# Design review: an antibody Fv against UPF0102 protein GKE72_08075

The binder covers a surface of UPF0102 protein GKE72_08075, from Eubacteriales, where a short loop between strands meets a helical stretch and a loop near the C-terminus. The patch mixes positively charged side chains with phenylalanine rings. All structures and effects on binding here are computed predictions, not measurements.

Target sequence: MNTRKIGTVQEQRVAGWLKQHGYDIVEHNFSCRFGEIDLIARKDGYLIFVEVKYRSNRGYGSPCEAVDHRKQKRISNAAAFYLRRYGYPMDQPCRFDVAQVSADAVELMENAFAYCGNFSM

Starting Fv: VH: EVQLVQSGAEVKKPGSSVKVSCKASGGTYDFYNDSWVRQAPGQGLEWMGGILTINGDTNYAQKFQGRVTITADESTSTAYMELSSLRSEDTAVYYCARLIISLGEERIWGQGTLVTVSS VL: NFMLTQPHSVSESPGKTVTISCTRSSGSIRKNDVYWYQQRPGSAPTTVIYRDNKRPSGVPDRFSGSIDSSSNSASLTISGLKTEDEADYYCQSDDSSLSAEVFGGGTKLTVL

The two are predicted to dock like this:
């Protein structure tokens, strides 16, 4: 699941794009019992949890609507767990981004959704 | 120091159910996973299922799906595993094991509960 | 899903070093944390290694864990073997695709 070849290729494209745009890549394919995070990056003091999506077609609404609420919650819980595991402070600046990938482009949607997990943060 | 204490040994008849409890003592309750593992005589460890305490999500091994129910009561720091439709093959020692956040995700084990299924 | 394969038994003399392998059949061994449990006869399992290479308080530093990506395996190494180390040893990891735990079949360590 978290090692699908197609997803790995798209994740590598996103990681390359992020590096070119001044992000440091911290983690690839973080998994825990609460969920999975495709990429974790750092920029300007933020820890950024990135969901990689292959652009499937036009959607109505914002990128947050393209990631359903159950997925947002799983990503949020995995992120909170990641912070606890690696000893990040409670006030660590974080955001949740979506990287949409098409045949010829990567588009980063910053702050695509807010933390919606079960951990108190 | 956190310790897990399980309920006592049980002798059950085929077709009945058993409910084993696992209570944490000492310290603040802060685990995020309670797992149940059994061991038949002379055999290895077999995972049955578990519960994530933060949201109550349960997952069961397919072998036990439909016969096992795992619950937790955070107010008493107690988890429960119930196995129904017992057969002689269910004779085993049943362990709870918890991942403890304050211990850096160490796993601690209960002492085990022998369940004997015989007519 | 995947399996974790351990040797059925290993033996070594007191004072020597033994390594018990735990090989993951598919997906990367690094994807999910590896735990090692010791079970002495008649006793409950106890954790000797958590999160690949960490020791719980009270576990001697002669117990160590490691990960080898090239062989897709974890290893438990016990140096300075003592007769009290005679036990069954299990590795365990997670299968994220099934939201399940996977246990190795166990290794019986005999200290001769």
């Amino acid at each position: 699941m978290n090692t699908r070849k197609i997803g790995t290729v798209q994740e590598q494209r996103v990681a390359g794009w992020l590096k070119q745009h001044g992000y440091d890549i911290v983690e690839h394919n973080f998994s825990c019992r609460f969920g999975e995070i495709d990429l974790i990056a750092r920029k300007d003091g933020y820890l950024i949890f990135v969901e990689v999506k292959y652009r499937s077609n036009r959607g109505y609404g914002s990128p947050c609507e393209a990631v359903d609420h159950r997925k947002q919650k799983r990503i949020s819980n995995a992120a909170a767990f990641y912070l606890r595991r690696y000893g990040y402070p409670m006030d660590q600046p974080c955001r949740f981004d979506v990287a949409q990938v098409s045949a010829d482009a990567v588009e980063l949607m910053e702050n695509a959704f807010a933390y919606c997990g079960n951990f108190s943060m | 120091e956190v310790q897990l204490v399980q309920s006592g040994a049980e002798v059950k008849k085929p077709g009945s159910s058993v409910k084993v409890s696992c209570k944490a003592s000492g310290g603040t309750y802060d685990f995020y996973n309670d797992s149940w593992v059994r061991q038949a005589p002379g055999q290895g460890l077999e995972w049955m299922g578990g519960i994530l305490t933060i949201n109550g999500d349960t997952n069961y091994a397919q072998k036990f799906q439909g016969r096992v129910t795992i619950t937790a009561d955070e107010s008493t720091s107690t988890a429960y595993m119930e196995l129904s439709s017992l057969r002689s093959e269910d004779t085993a020692v049943y362990y709870c094991a918890r991942l403890i956040i304050s211990l850096g995700e160490e796993r601690i084990w209960g002492q085990g509960t022998l369940v004997t299924v015989s007519s | 899903n995947f399996m974790l394969t351990q040797p059925h038994s290993v033996s070594e003399s007191p004072g020597k070093t033994v390594t018990i392998s735990c090989t993951r059949s598919s997906g990367s061994i690094r994807k999910n944390d590896v735990y090692w449990y010791q079970q002495r006869p008649g006793s409950a399992p106890t954790t000797v290694i958590y999160r690949d290479n960490k020791r719980p308080s009270g576990v001697p530093d002669r117990f160590s864990g490691s990960i080898d990506s090239s062989s897709n395996s974890a290893s438990l190494t016990i140096s300075g073997l003592k007769t009290e180390d005679e036990a069954d040893y299990y590795c365990q990891s997670d299968d994220s695709s099934l939201s399940a735990e996977v246990f190795g079949g166990g290794t019986k360590l005999t200290v001769l």

Binder residues are marked heavy or light and numbered sequentially along each chain, not by an antibody scheme. Residues with no chain label belong to the target.

## Trial 1: heavy E105L

Next to the starting design, which serves as the current lead, the heavy E105L variant is predicted to bind far worse. Heavy Glu105, in CDR-H3, rests against Phe81 and forms a salt bridge with Arg85. Leucine could suit the ring but cannot pair with the arginine, which may explain why the variant has no reliable pose.

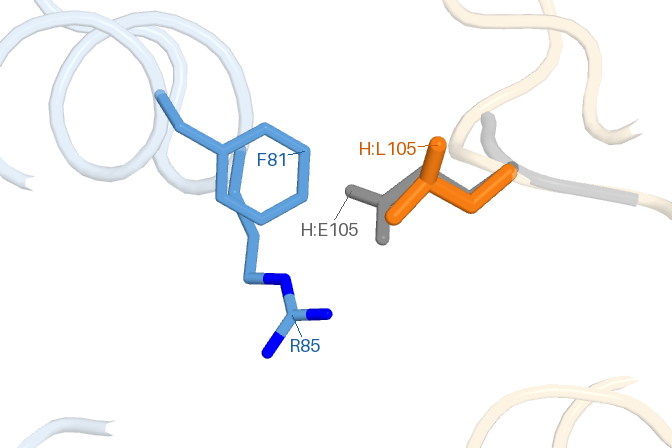
Heavy E105L is overlaid on the lead's pose, with the old side chain gray, the new one orange, and target Phe81 and Arg85 blue. The close-ups each come from a single predicted structure, whose polar contacts are dashed; the text counts only contacts that most of the models share.

## Trial 2: heavy E105M

For heavy E105M, the computed verdict is a strongly destabilized complex. Methionine is flexible enough to follow glutamate's path along Phe81, but it too offers Arg85 no charge. The Fv cannot be placed with confidence, suggesting that nonpolar contact is a poor substitute for the salt bridge.

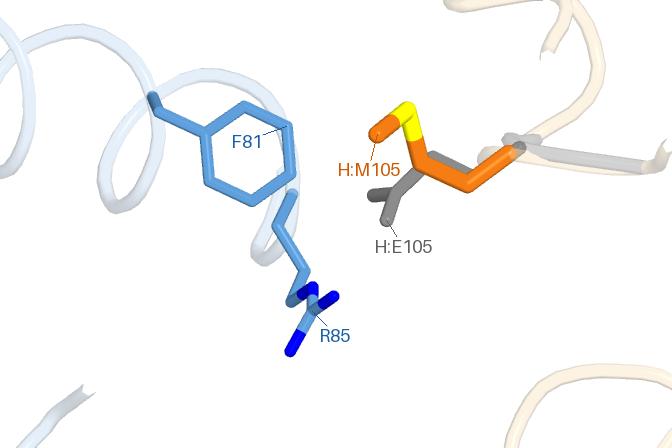
Heavy E105M is overlaid on the lead's pose beside target Phe81 and Arg85.

## Trial 3: heavy I54Q + light E101Y

With heavy I54Q + light E101Y, predicted binding weakens sharply. Heavy Ile54 in CDR-H2 lies against Phe34, Asn118 and Phe119, while light Glu101 in CDR-L3 forms a salt bridge with Arg33. Glutamine makes a largely hydrophobic contact polar, and tyrosine removes a negative charge. No dependable pose emerges, and either mutation could be responsible.

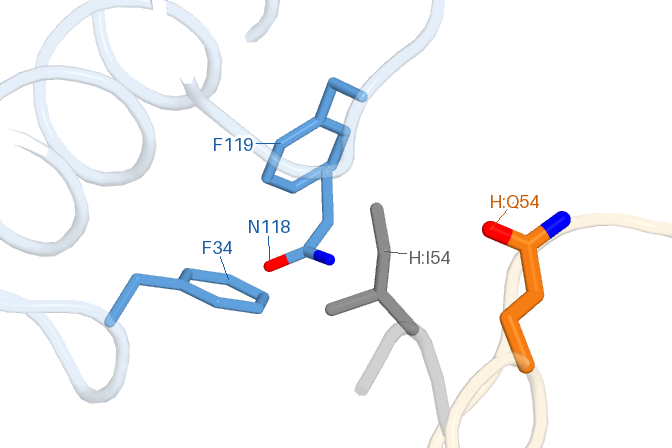
Heavy I54Q is overlaid on the lead's pose among target Phe34, Asn118 and Phe119.

## Trial 4: heavy N55H

The heavy N55H variant is expected to bind about as well as the current lead. Heavy Asn55 in CDR-H2 only grazes Asn77 and Asn118, whereas histidine leans on Asn118 and hydrogen-bonds to its backbone. Light Asp94 and light Ser99 also gain contacts with Arg33. These additions bring no clear benefit, and the mutation is not kept.

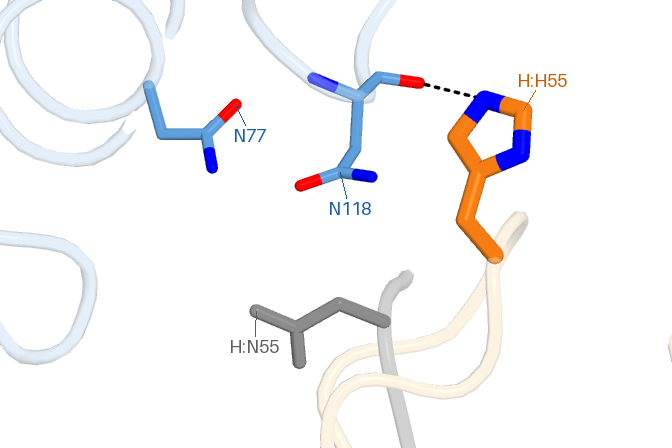
Heavy N55H is shown with target Asn77 and Asn118.

## Trial 5: light D94N

Light D94N sends predicted binding steeply downward. Light Asp94 in CDR-L3 forms a salt bridge with Arg33. Asparagine has nearly the same shape, yet the variant docks in no convincing way, which points to the charge as the important feature.

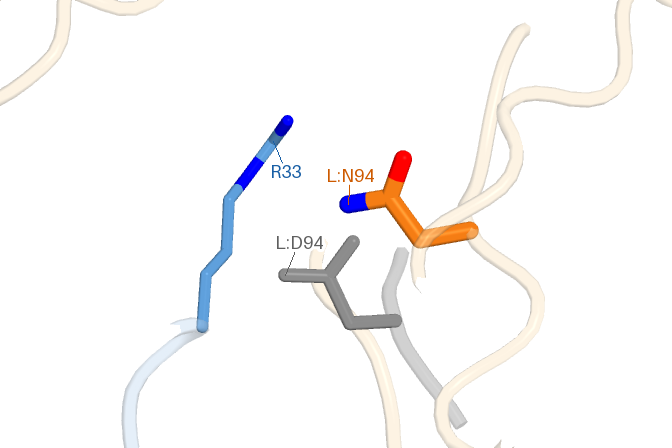
Light D94N is shown with target Arg33.

## Trial 6: heavy E105K + light S96T

For heavy E105K + light S96T, modelled affinity falls far below the current lead's. Lysine puts a positive charge where glutamate pairs with Arg85, and light Ser96 in CDR-L3 only brushes Ser31 and Glu36 before mutation. Repulsion is a plausible cause, but the pose is uncertain and this trial cannot separate the mutations.

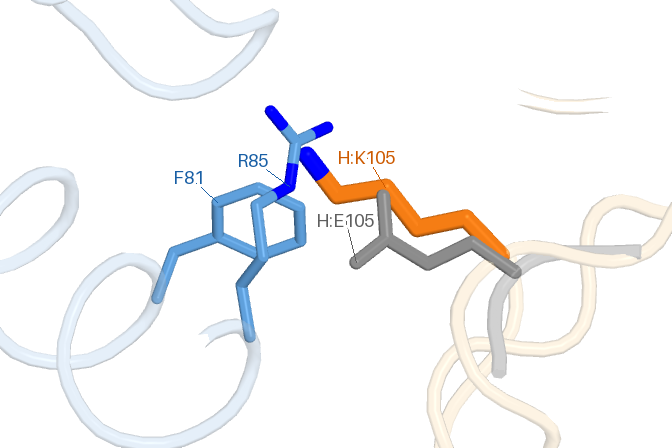
Heavy E105K is overlaid on the lead's pose beside target Phe81 and Arg85.

## Trial 7: heavy N33V + heavy G56D

Next to the current lead, the heavy N33V + heavy G56D variant is predicted to bind far better. In CDR-H1, heavy Asn33 touches Arg33; valine instead meets Phe34, a natural partner for a small hydrophobic side chain. Heavy position 56 in CDR-H2 has no steady target contact as glycine or aspartate.

The pose shifts: heavy Phe31 settles against Ala80 and Phe81, heavy Leu52 reaches Asn77, and heavy Ile54 leaves Asn118. Better hydrophobic packing may explain the gain, though neither mutation can be credited alone. Both carry forward in the current lead.

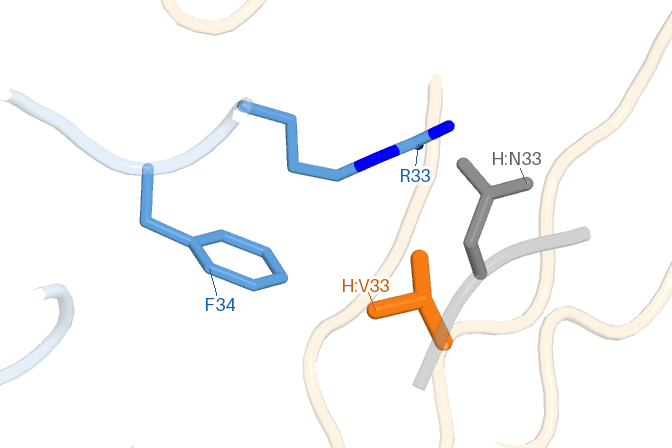
Heavy N33V is shown with target Arg33 and Phe34.

## Trial 8: heavy I101W

Heavy I101W is computed to destabilize binding. Heavy Ile101 in CDR-H3 fits against Phe34, Phe81 and Arg84, and tryptophan keeps only the latter two. Heavy Phe31 also loses Ala80 and Phe81, and light Asn32 loses its hydrogen bond to Ser31. The bulky ring probably disturbs the surrounding fit.

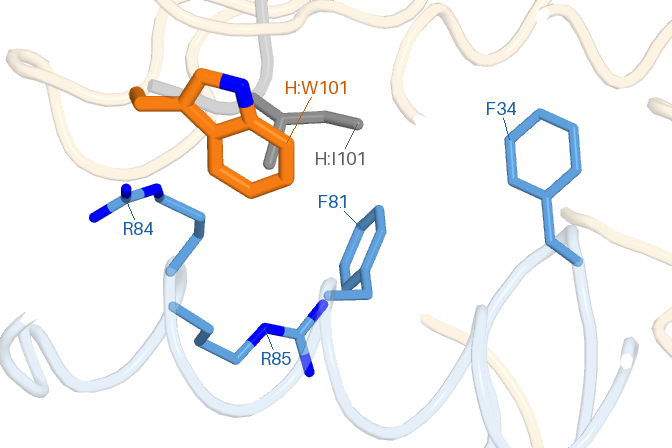
Heavy I101W is shown with target Phe34, Phe81, Arg84 and Arg85.

## Trial 9: heavy S35Q + light D94T

With heavy S35Q + light D94T, modelled binding weakens greatly. Heavy Ser35 in CDR-H1 scarcely reaches Arg33, while light Asp94 lies against it. Glutamine may crowd the arginine, and threonine removes a nearby negative charge. The variant has no trustworthy pose, and the two effects remain entangled.

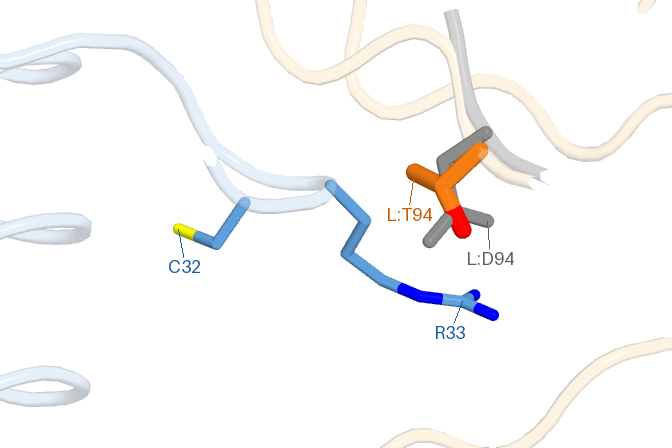
Light D94T is overlaid on the lead's pose beside target Cys32 and Arg33.

## Trial 10: heavy D30E + light S99N

The heavy D30E + light S99N variant is expected to bind much less tightly than the current lead. Heavy position 30 in CDR-H1 keeps its salt bridge with Arg84. Light Ser99 in CDR-L3 hydrogen-bonds to Arg74 and to the backbone of Arg33 and Phe34, but the larger asparagine only skims the two arginines.

Heavy Phe31 gains Phe119, while heavy Leu52 and heavy Asn55 lose contacts with Asn77, and heavy Asp57 loses its packing against Lys73. The lost serine bonds are a likely contributor, though neither mutation is tested alone.

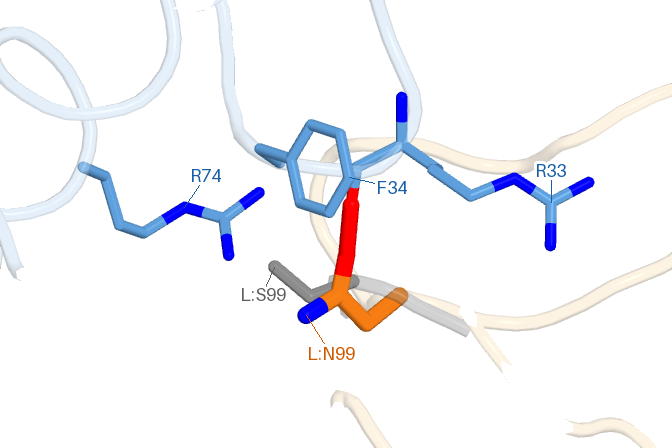
Light S99N is shown with target Arg33, Phe34 and Arg74.

## Trial 11: heavy T53N

Heavy T53N moves predicted binding upward. Neither threonine nor asparagine at this CDR-H2 position holds a steady target contact. Light Arg51 stops pressing against the like-charged Arg85, but the contacts do not clearly explain the gain. The mutation joins the current lead.

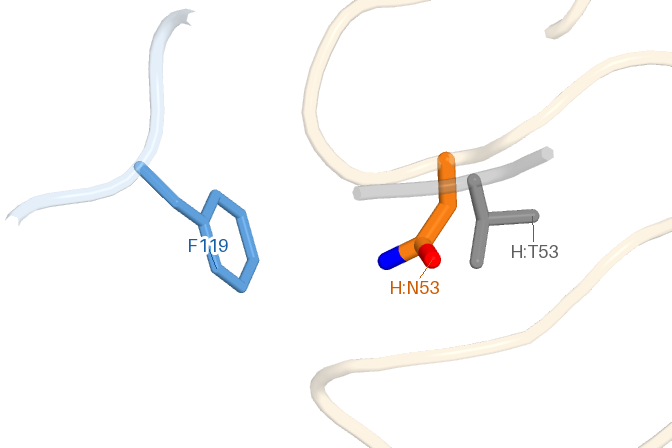
Heavy T53N is shown with target Phe119.

## Trial 12: heavy N59R

For heavy N59R, computed affinity drops sharply relative to the current lead. Heavy Asn59 in CDR-H2 hydrogen-bonds to Arg70. Arginine would bring extra length and a like charge to that partner, which may be why no reliable pose is found.

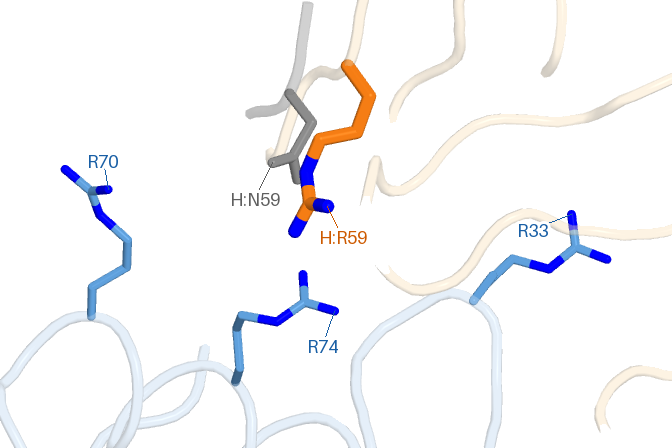
Heavy N59R is shown with target Arg33, Arg70 and Arg74.

## Trial 13: heavy L99K

Compared with the current lead, the heavy L99K variant is predicted to bind far worse. Heavy Leu99 in CDR-H3 lies against Arg33, with heavy Arg107 already nearby. Lysine probably adds repulsion while removing a hydrophobic contact, although its pose is too uncertain to confirm this.

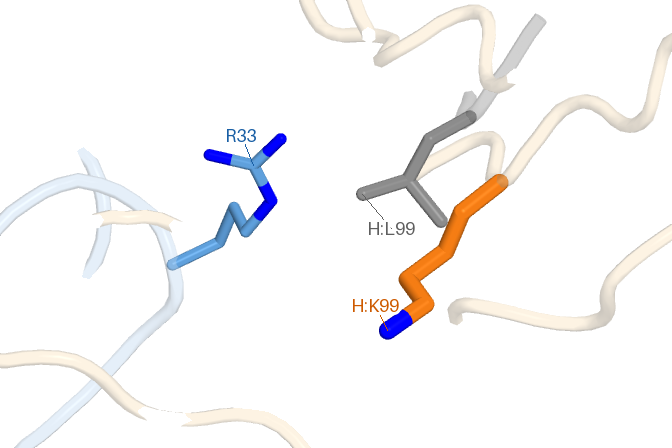
Heavy L99K is shown with target Arg33.

## Trial 14: light P56R

The computed verdict on light P56R is roughly neutral for binding. This CDR-L2 position makes no lasting target contact as proline or arginine, so the added charge is presumably too distant to matter. The current lead stays.

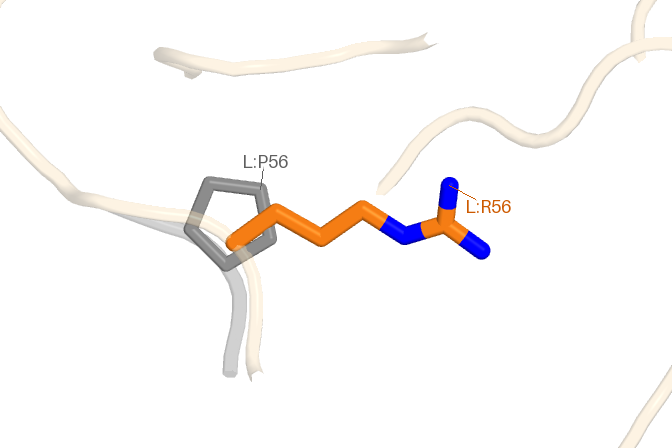
Light P56R is shown with no target residue close enough to draw.

## Trial 15: light S96T

With light S96T, predicted binding holds about steady. In the current lead, light Ser96 hydrogen-bonds to Ser31 and the Cys32 backbone, touches Gly35 and Glu36, and bonds to Arg74 through its own backbone. Threonine retains the hydroxyl and these contacts, adding packing against Cys32.

Heavy Ile54 gains a backbone hydrogen bond with Asn118, while light Asn32 and light Ser97 lose bonds to Ser31 and Arg74, respectively. The mutation is not kept. Its neutrality points to heavy E105K as the problem in trial 6, although the lead differs.

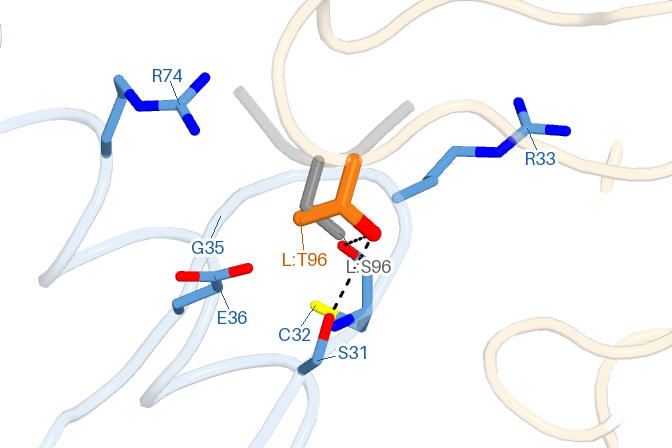
Light S96T is shown with target Ser31, Cys32, Arg33, Gly35, Glu36 and Arg74.

## Trial 16: heavy E105W

The heavy E105W variant is expected to bind far less tightly than the current lead. Tryptophan might stack on Phe81, but it gives up the Arg85 salt bridge and yields no credible pose. Loss of negative charge is common to every replacement tried here, making it the likeliest cause.

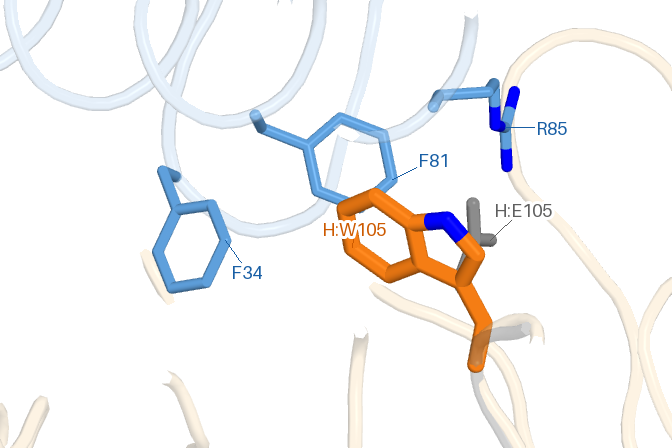
Heavy E105W is overlaid on the lead's pose beside target Phe34, Phe81 and Arg85.

## Final design: heavy N33V + heavy T53N + heavy G56D

The best design overall comes from trial 11. It is predicted to bind far better than the start, with moderate confidence in the modelled interface.

Final Fv: VH: EVQLVQSGAEVKKPGSSVKVSCKASGGTYDFYVDSWVRQAPGQGLEWMGGILNINDDTNYAQKFQGRVTITADESTSTAYMELSSLRSEDTAVYYCARLIISLGEERIWGQGTLVTVSS VL: NFMLTQPHSVSESPGKTVTISCTRSSGSIRKNDVYWYQQRPGSAPTTVIYRDNKRPSGVPDRFSGSIDSSSNSASLTISGLKTEDEADYYCQSDDSSLSAEVFGGGTKLTVL

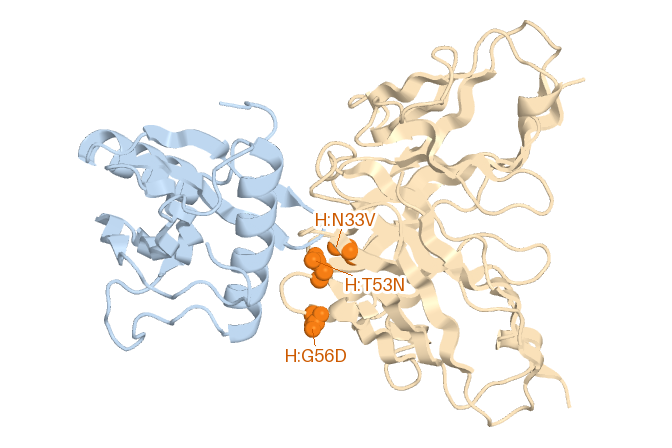
The final complex shows the target in pale blue and the binder in pale orange, with side chains that differ from the start as orange spheres.

## What this target wants from a binder

The predictions favor acidic side chains facing the target's arginines, most clearly heavy Glu105 at Arg85 and light Asp94 at Arg33. Light Glu101, light Asp33, heavy Asp30 and heavy Asp57 add salt bridges whose individual value is untested.

Around Phe34 and Phe81, they favor a close hydrophobic fit from heavy Phe31, heavy Val33, heavy Leu52 and heavy Ile101. Small polar residues supply hydrogen bonds: heavy Asn59, light Ser99, and serine or threonine at light position 96. Heavy Asn53 is favored despite making no steady contact, while heavy Val33 and heavy Asp56 are supported only as a pair.

The predictions argue against removing the charge of heavy Glu105 or light Asp94, placing positive side chains at heavy positions 59 or 99, and enlarging heavy Ile101 to tryptophan.